# Reshaping a minibinder against a DUF2653 protein

The starting design is a helical minibinder of 94 residues, and it has no dependable modelled position on its target, a DUF2653 domain-containing protein from Bacillaceae. Every structure and binding outcome here is computed rather than measured.

Target sequence: MKIFFDEQDVANAICVYVADLEGIRPESVQIEFQFNEDDGVSCDVSANHRNLVYFEQQISDAIGFYLDEIHRFSSYSMEIIIGFDEDEGITSEIAFTYS

Starting binder: PPRLSREELREIVRQAAANPGPRTPEELEEAFRRVFGGEDPEEAARLREGFLELVNDISEVAREDLGERARFRQVVYMLASLIERGRISKEAAQ

Predicted complex (target, then binder):
């Protein structure tokens, strides 16, 4: 079973995750995705007047938190793959299996 | 319990593609609450299992027939619409 996240879905997951970590509202989190050949996919995060960078592992952690904590898919194991597509931008595929 | 035909799934996917569905995390959570907001934790877990199976069926139809990838938000919106229209009962998702 697989679900596809477009760039907006990935952004929503990151905003919700950062907001939970910082104790703020998701609307207060600003992000900007980047892709380059050396580092791959990354995300510049601005929250609470601080700037930091999320790489694929942190983006995967955010997606996992979003599906697990927000939408209650906690009974499943998830395999999360981050990707880039010229038409869709930053994407993710999530495969669900029973744990 | 009634099940949706492949042609019914195609039509629902086409209608959902014209309507992008929830745009914010709050709207998405509301759609999930509408679909899965039961009181019994074990029933809720079974409904989530049935949800993922239905998500896979809808996603396959969208990919095969429209050449599009079914987005998470669109699939949640389609399922909320199916429940609201009485096409899928929560009991049938067991």
């Amino acid at each position: 079973m697989k679900i596809f996240f477009d760039e907006q879905d990935v952004a929503n997951a990151i905003c919700v995750y950062v907001a939970d970590l910082e104790g703020i509202r998701p609307e207060s989190v600003q992000i900007e995705f980047q892709f380059n050949e050396d580092d791959g996919v990354s995300c510049d995060v601005s929250a609470n007047h601080r700037n930091l960078v999320y790489f694929e592992q942190q983006i995967s952690d955010a997606i996992g938190f979003y599906l697990d904590e927000i939408h209650r898919f906690s009974s499943y194991s998830m395999e999360i793959i981050i990707g880039f597509d010229e038409d869709e931008g930053i994407t993710s595929e999530i495969a669900f299996t029973y744990s | 319990p009634p099940r949706l035909s492949r042609e019914e799934l195609r039509e629902i996917v086409r209608q959902a593609a014209a309507n992008p569905g929830p745009r914010t995390p709050e709207e998405l959570e509301e759609a999930f609450r509408r679909v899965f907001g039961g009181e019994d934790p074990e029933e809720a877990a079974r409904l989530r299992e049935g949800f993922l199976e239905l998500v896979n069926d809808i996603s396959e139809v969208a990919r095969e027939d429209l050449g599009e990838r079914a987005r998470f938000r669109q699939v949640v919106y389609m399922l909320a619409s199916l429940i609201e229209r009485g096409r899928i009962s929560k009991e049938a998702a067991q």

Each mutant makes one substitution in the incumbent, the best binder design so far.

## Glu29Trp

The predicted call on Glu29Trp is reduced binding. An acid in the binder's second helix becomes a bulky aromatic, but neither version docks convincingly, so contacts cannot explain the loss. The start remains the incumbent.

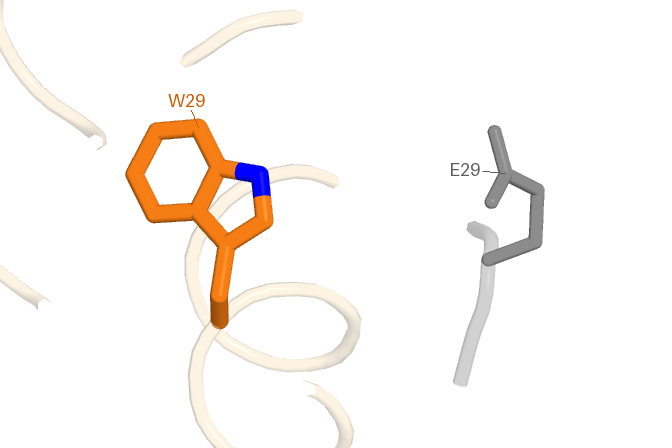
Glu29Trp, with the old binder laid onto the new pose, the old side chain gray and the new one orange; target residues, blue in close-ups, are too distant to appear. These views use one predicted model apiece and draw its polar contacts as dashes; only those that persist from model to model count as bonds in the text.

## Ala70Tyr

Versus the incumbent, Ala70Tyr is probably the weaker binder. A small loop side chain gives way to a phenol ring, and the binder's placement stays too uncertain to suggest a reason.

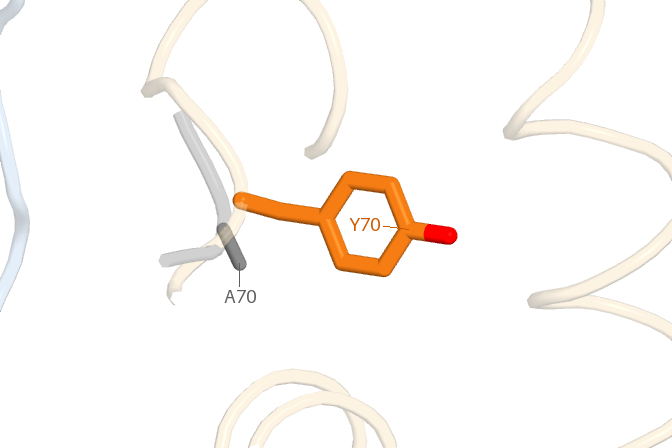
Ala70Tyr, with no target residue near enough to draw.

## Arg69Tyr

The modelled interaction of Arg69Tyr loses strength against the incumbent. Trading a positive charge for a ring in the same loop again leaves the pose unresolved, and arginine stays.

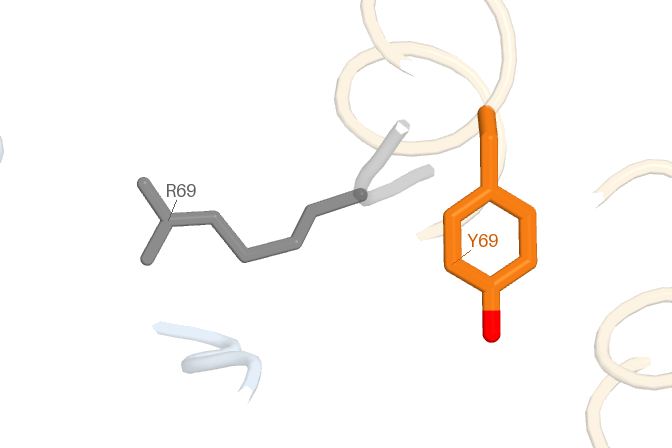
Arg69Tyr, with the old binder laid onto the new pose and no target residue in range.

## Phe72Leu

For Phe72Leu, predicted binding deteriorates. The side chain, in the binder's fourth helix, stays hydrophobic but loses its ring. Neither design offers reliable contacts to interpret.

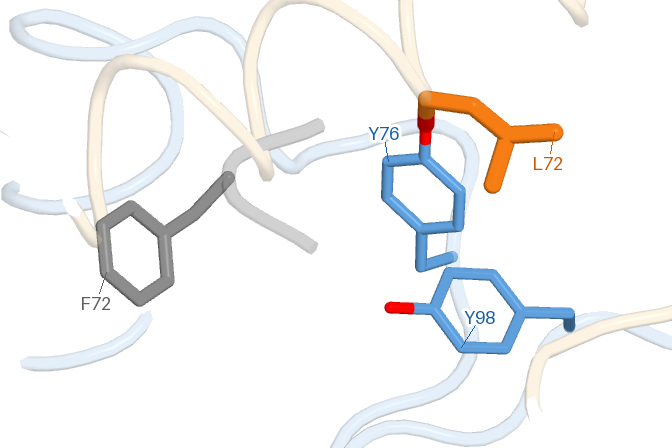
Phe72Leu near target Tyr76 and Tyr98, with the old binder laid onto the new pose.

## Arg71Ser

Arg71Ser is predicted to enhance binding. The previously unplaced binder now takes a defined pose, with its loop residue Ser71 resting against target Asp6. A short polar side chain may fit here where a long one cannot, despite arginine's complementary charge. This mutant becomes the incumbent.

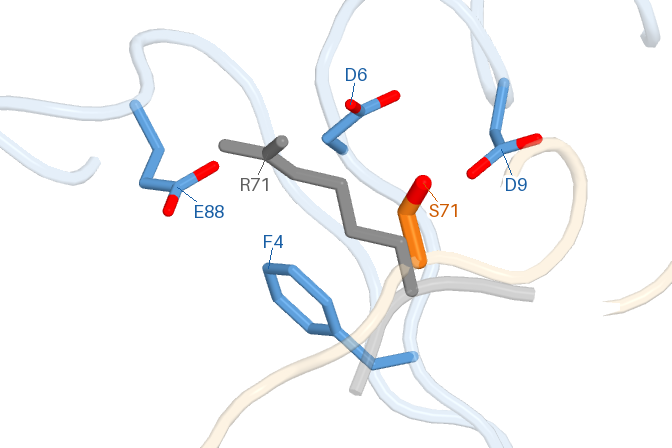
Arg71Ser with target Phe4, Asp6, Asp9 and Glu88.

## Phe72Leu alongside Ser71

Against the new incumbent, Phe72Leu is expected to be a far weaker binder. Binder Phe72 nestles among target Ile3, Phe5, Leu67 and His71, while its backbone hydrogen-bonds to target Asp9 and the backbone of Phe4. With leucine, the defined pose disappears. Leucine could make the same backbone bonds, so the ring's size and shape probably matter.

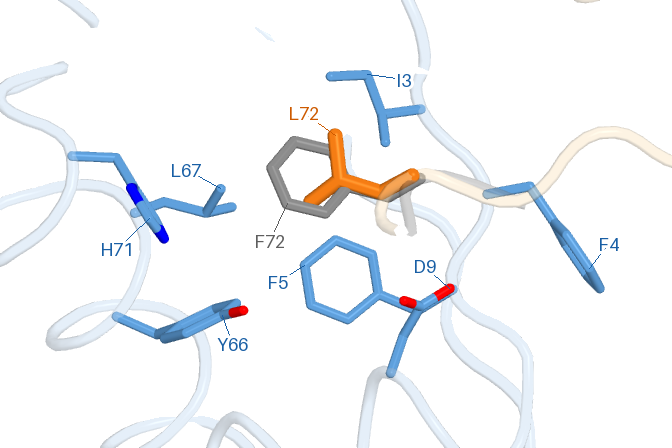
Phe72Leu among target Ile3, Phe4, Phe5, Asp9, Leu67 and His71.

## Leu52Asn

With Leu52Asn, the computed interaction gains a great deal of strength. Leucine, in the binder's third helix, simply leans on target Phe73. Asparagine keeps that contact and hydrogen-bonds to the backbone of target His71 and Arg72, suggesting that its amide suits this exposed main chain. Elsewhere, binder Arg73 gains a salt bridge to target Asp9, while binder Phe32 leaves target His71. Asn52 is carried forward.

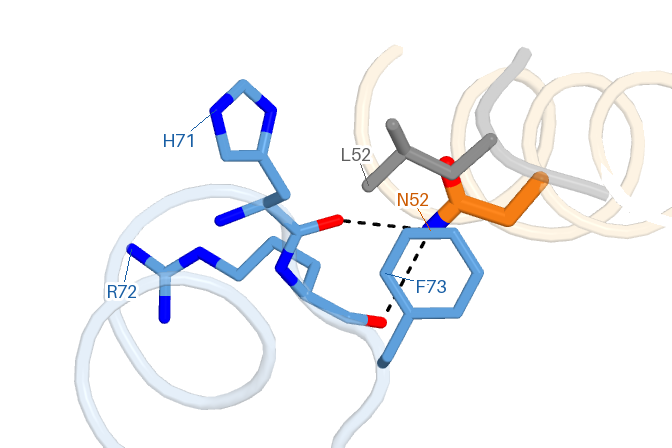
Leu52Asn with target His71, Arg72 and Phe73.

## Ser59Asp

For Ser59Asp, predicted binding deteriorates sharply. Serine in the binder's third helix only grazes target Lys2 and Ile3, yet aspartate leaves the complex without a credible arrangement. A carboxylate may be costly to shield from water here, even near a lysine.

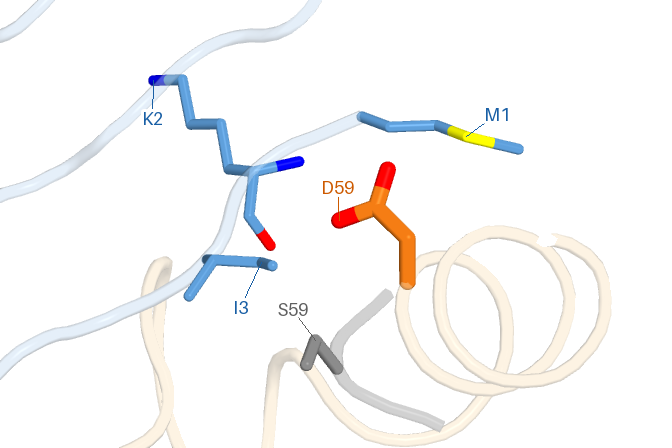
Ser59Asp laid onto the earlier pose, beside target Met1, Lys2 and Ile3.

## Arg48Tyr

The prediction for Arg48Tyr is greatly reduced binding. Arginine, also in the third helix, lies against target His71 and Arg72 and hydrogen-bonds to the histidine's side chain and backbone. Tyrosine instead contacts target Phe73, apparently a poor exchange in this design. Arg48 stays.

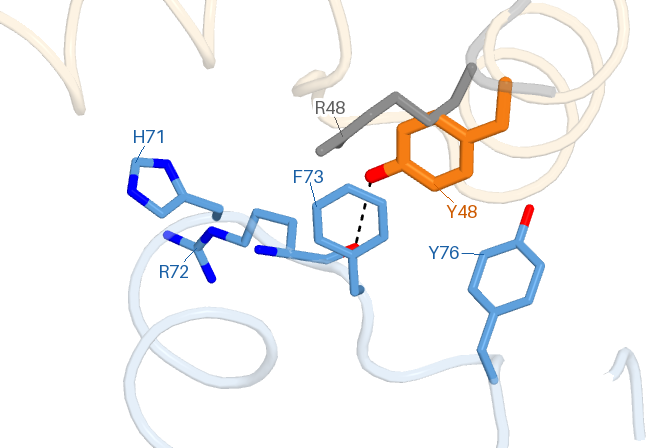
Arg48Tyr with target His71, Arg72, Phe73 and Tyr76, the old binder laid onto the new pose.

## Asn56Leu

Versus the incumbent, Asn56Leu is predicted to be the stronger binder. Asparagine in the third helix touches target Met1 and Phe96, and leucine extends that reach to Phe73 and Tyr76. This patch of methionine and aromatic rings plausibly prefers a hydrocarbon to a polar amide. Leu56 joins the incumbent.

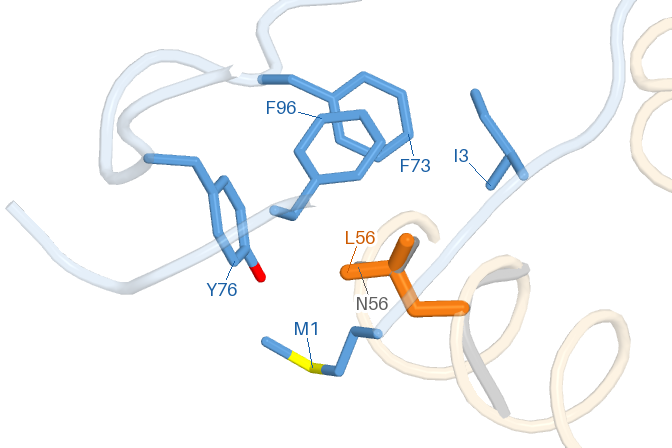
Asn56Leu with target Met1, Ile3, Phe73, Tyr76 and Phe96.

## Arg48Tyr alongside Leu56

This time, the modelled interaction of Arg48Tyr roughly keeps the incumbent's strength. Tyrosine gives up arginine's hydrogen bond and packing with target His71 but stays against Arg72, and binder Phe72 picks up target Tyr66. Perhaps Leu56 makes the interface less dependent on this arginine. The incumbent is unchanged.

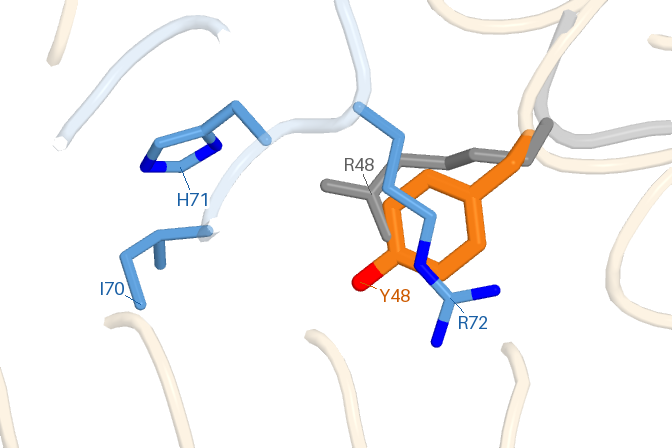
Arg48Tyr with target Ile70, His71 and Arg72.

## Asn52Ser

For Asn52Ser, computed binding deteriorates steeply. Serine retains the contact with target Phe73 and the bond to the Arg72 backbone, but loses the bond to the His71 backbone. Its short hydroxyl probably cannot span what the amide does.

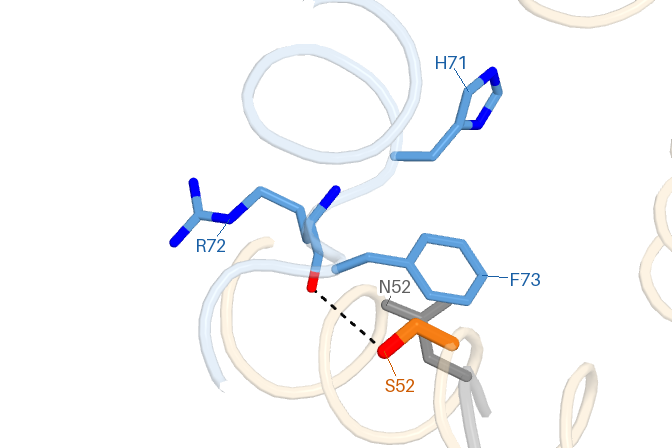
Asn52Ser with target His71, Arg72 and Phe73.

## Arg48Met

Arg48Met is predicted to do little to binding. Methionine stays against target Arg72 and lets go of His71, while binder Arg23 loses its backbone hydrogen bond to target Gln8. With Leu56 present, an uncharged chain seems sufficient, but it does not displace the incumbent.

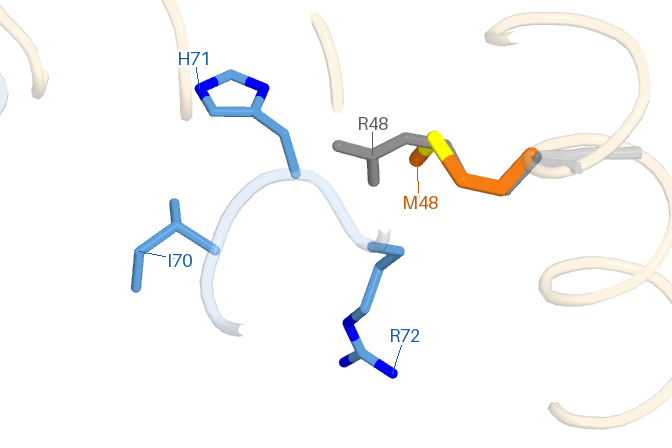
Arg48Met with target Ile70, His71 and Arg72.

## Arg23Gln

Arg23Gln is expected to bind about as well as the incumbent. This binder loop residue swaps a backbone hydrogen bond to target Gln8 for glancing contact with Gln8 and Asn12. Neither that bond nor the charge appears essential, though arginine is retained.

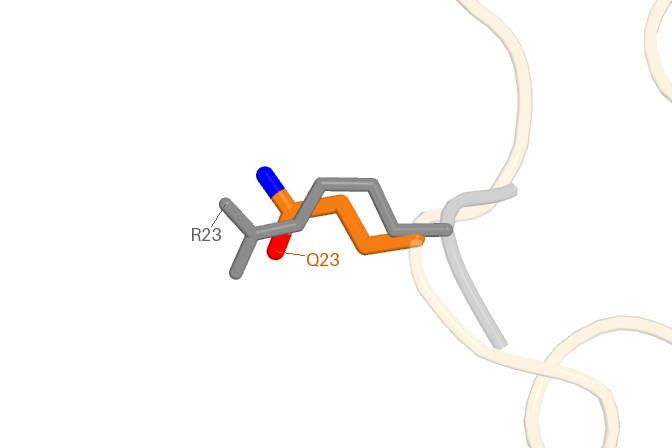
Arg23Gln, with no target residue close enough to show.

## Ala70Trp

The computed interaction of Ala70Trp loses strength. Tryptophan, like alanine, merely brushes target Phe4, and binder Ser59 loses its packing against target Ile3. The large ring seems to bring bulk without useful contact.

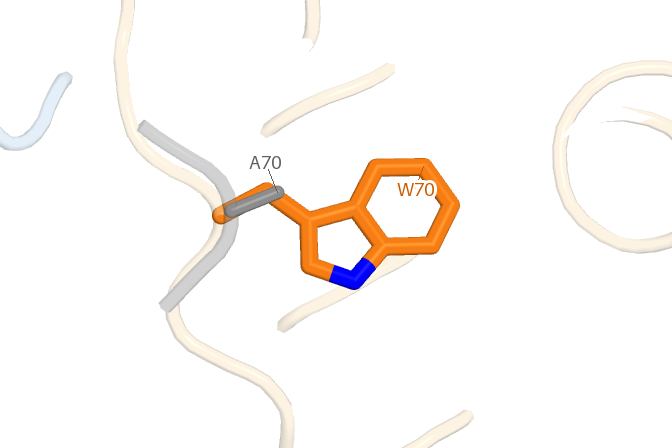
Ala70Trp, with no target residue in drawing range.

## Asn52Pro

For Asn52Pro, predicted binding deteriorates. Proline still touches target Phe73, but cannot replace the amide's hydrogen bonds and may distort the helix. Contacts shift widely: binder Phe51 gains target His71 and Phe73, and binder Val55 gains target Ile3. Meanwhile, binder Pro25 leaves target Asn12 and Val16, and binder Leu28 leaves target His71.

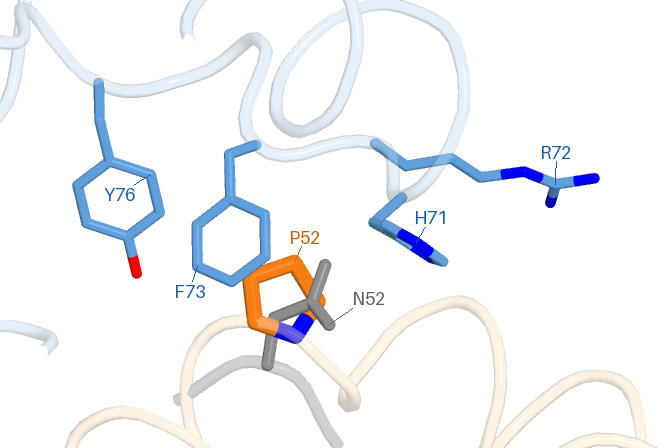
Asn52Pro with target His71, Arg72, Phe73 and Tyr76.

## Leu28Glu

The predicted call on Leu28Glu is reduced binding. In the binder's second helix, glutamate keeps leucine's contact with target His71 and adds hydrogen bonds to it and Tyr66. Binder Phe72 also reaches target Tyr66, while binder Arg23 loses its bond to target Gln8. The new bonds may not repay the cost of partly burying a charge.

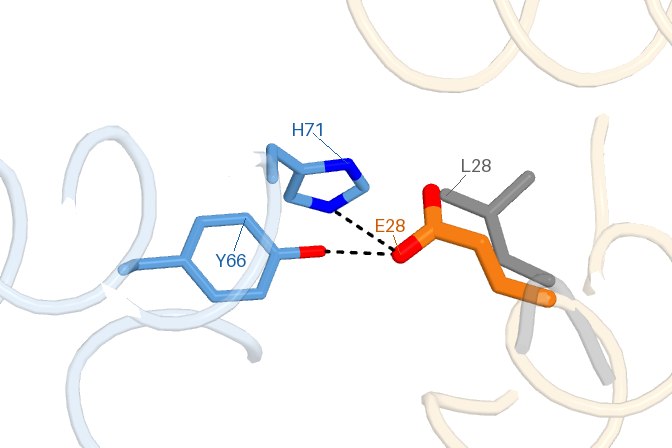
Leu28Glu with target Tyr66 and His71.

## Asn52Tyr

Versus the incumbent, Asn52Tyr is modelled as the weaker binder. Tyrosine lies against target His71 and Phe73 and hydrogen-bonds to the histidine's side chain, but the backbone bonds vanish, a likely cost. Binder Arg73 also loses its salt bridge to target Asp9, although binder Glu26 escapes the like charge of target Glu27.

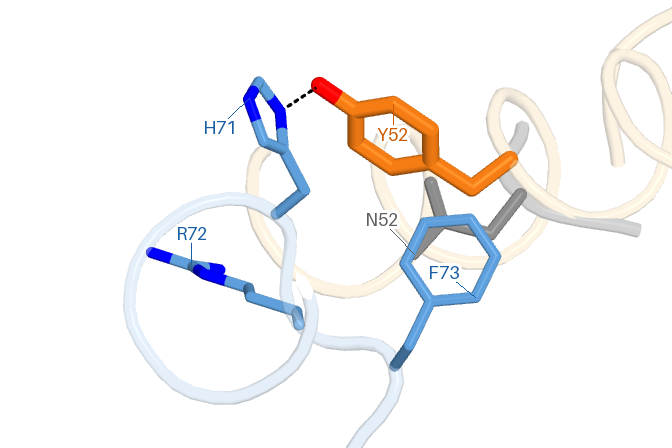
Asn52Tyr with target His71, Arg72 and Phe73.

## Ala70Leu

The predicted interaction of Ala70Leu gains strength. Like alanine, leucine only skims target Phe4, and binder Ser59 loses target Ile3, just as it does with tryptophan. The contacts do not explain the improvement. Leu70 is kept.

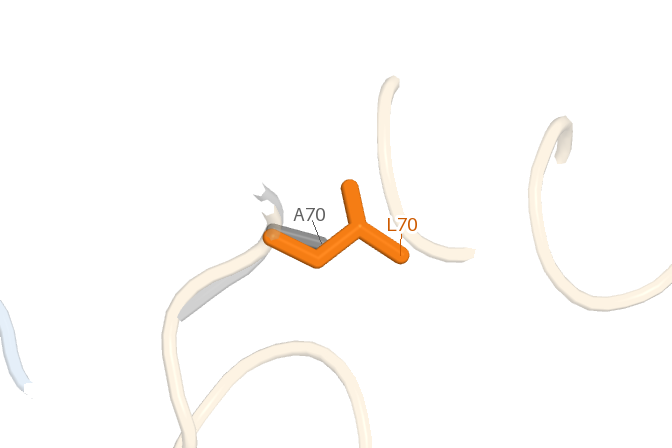
Ala70Leu, with no target residue near enough to draw.

## Leu52Asn/Asn56Leu/Ala70Leu/Arg71Ser

The best design overall carries Leu52Asn/Asn56Leu/Ala70Leu/Arg71Ser. It is predicted to bind far better than the start, through a confidently modelled interface.

Final binder: PPRLSREELREIVRQAAANPGPRTPEELEEAFRRVFGGEDPEEAARLREGFNELVLDISEVAREDLGERLSFRQVVYMLASLIERGRISKEAAQ

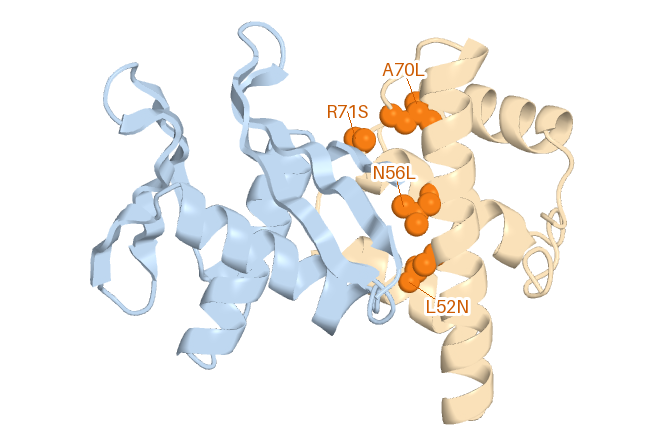
The final complex, with the target pale blue, the binder pale orange and the Leu52Asn/Asn56Leu/Ala70Leu/Arg71Ser side chains as orange spheres.

## What this target wants

The predictions favor hydrophobic anchors paired with hydrogen bonds to the target's backbone. Binder position 72 prefers phenylalanine to leucine against target Ile3, Phe5, Leu67, His71 and Phe73. Position 56 prefers leucine against target Met1, Phe73, Tyr76 and Phe96. Position 52 does best with asparagine, whose amide reaches the backbone of target His71 and Arg72; leucine, serine, proline and tyrosine all fall short.

Around these, the models favor a small serine at binder position 71 and leucine at 70. Binder Arg73 forms salt bridges with target Asp6 and Asp9, and binder Arg69 with target Glu88, though neither is varied in this pose. Binder position 23 tolerates glutamine, and position 48 accepts tyrosine or methionine with Leu56 present.

The predictions argue against acids at binder positions 28 and 59, large aromatics at 70, and giving up either the amide at 52 or the ring at 72.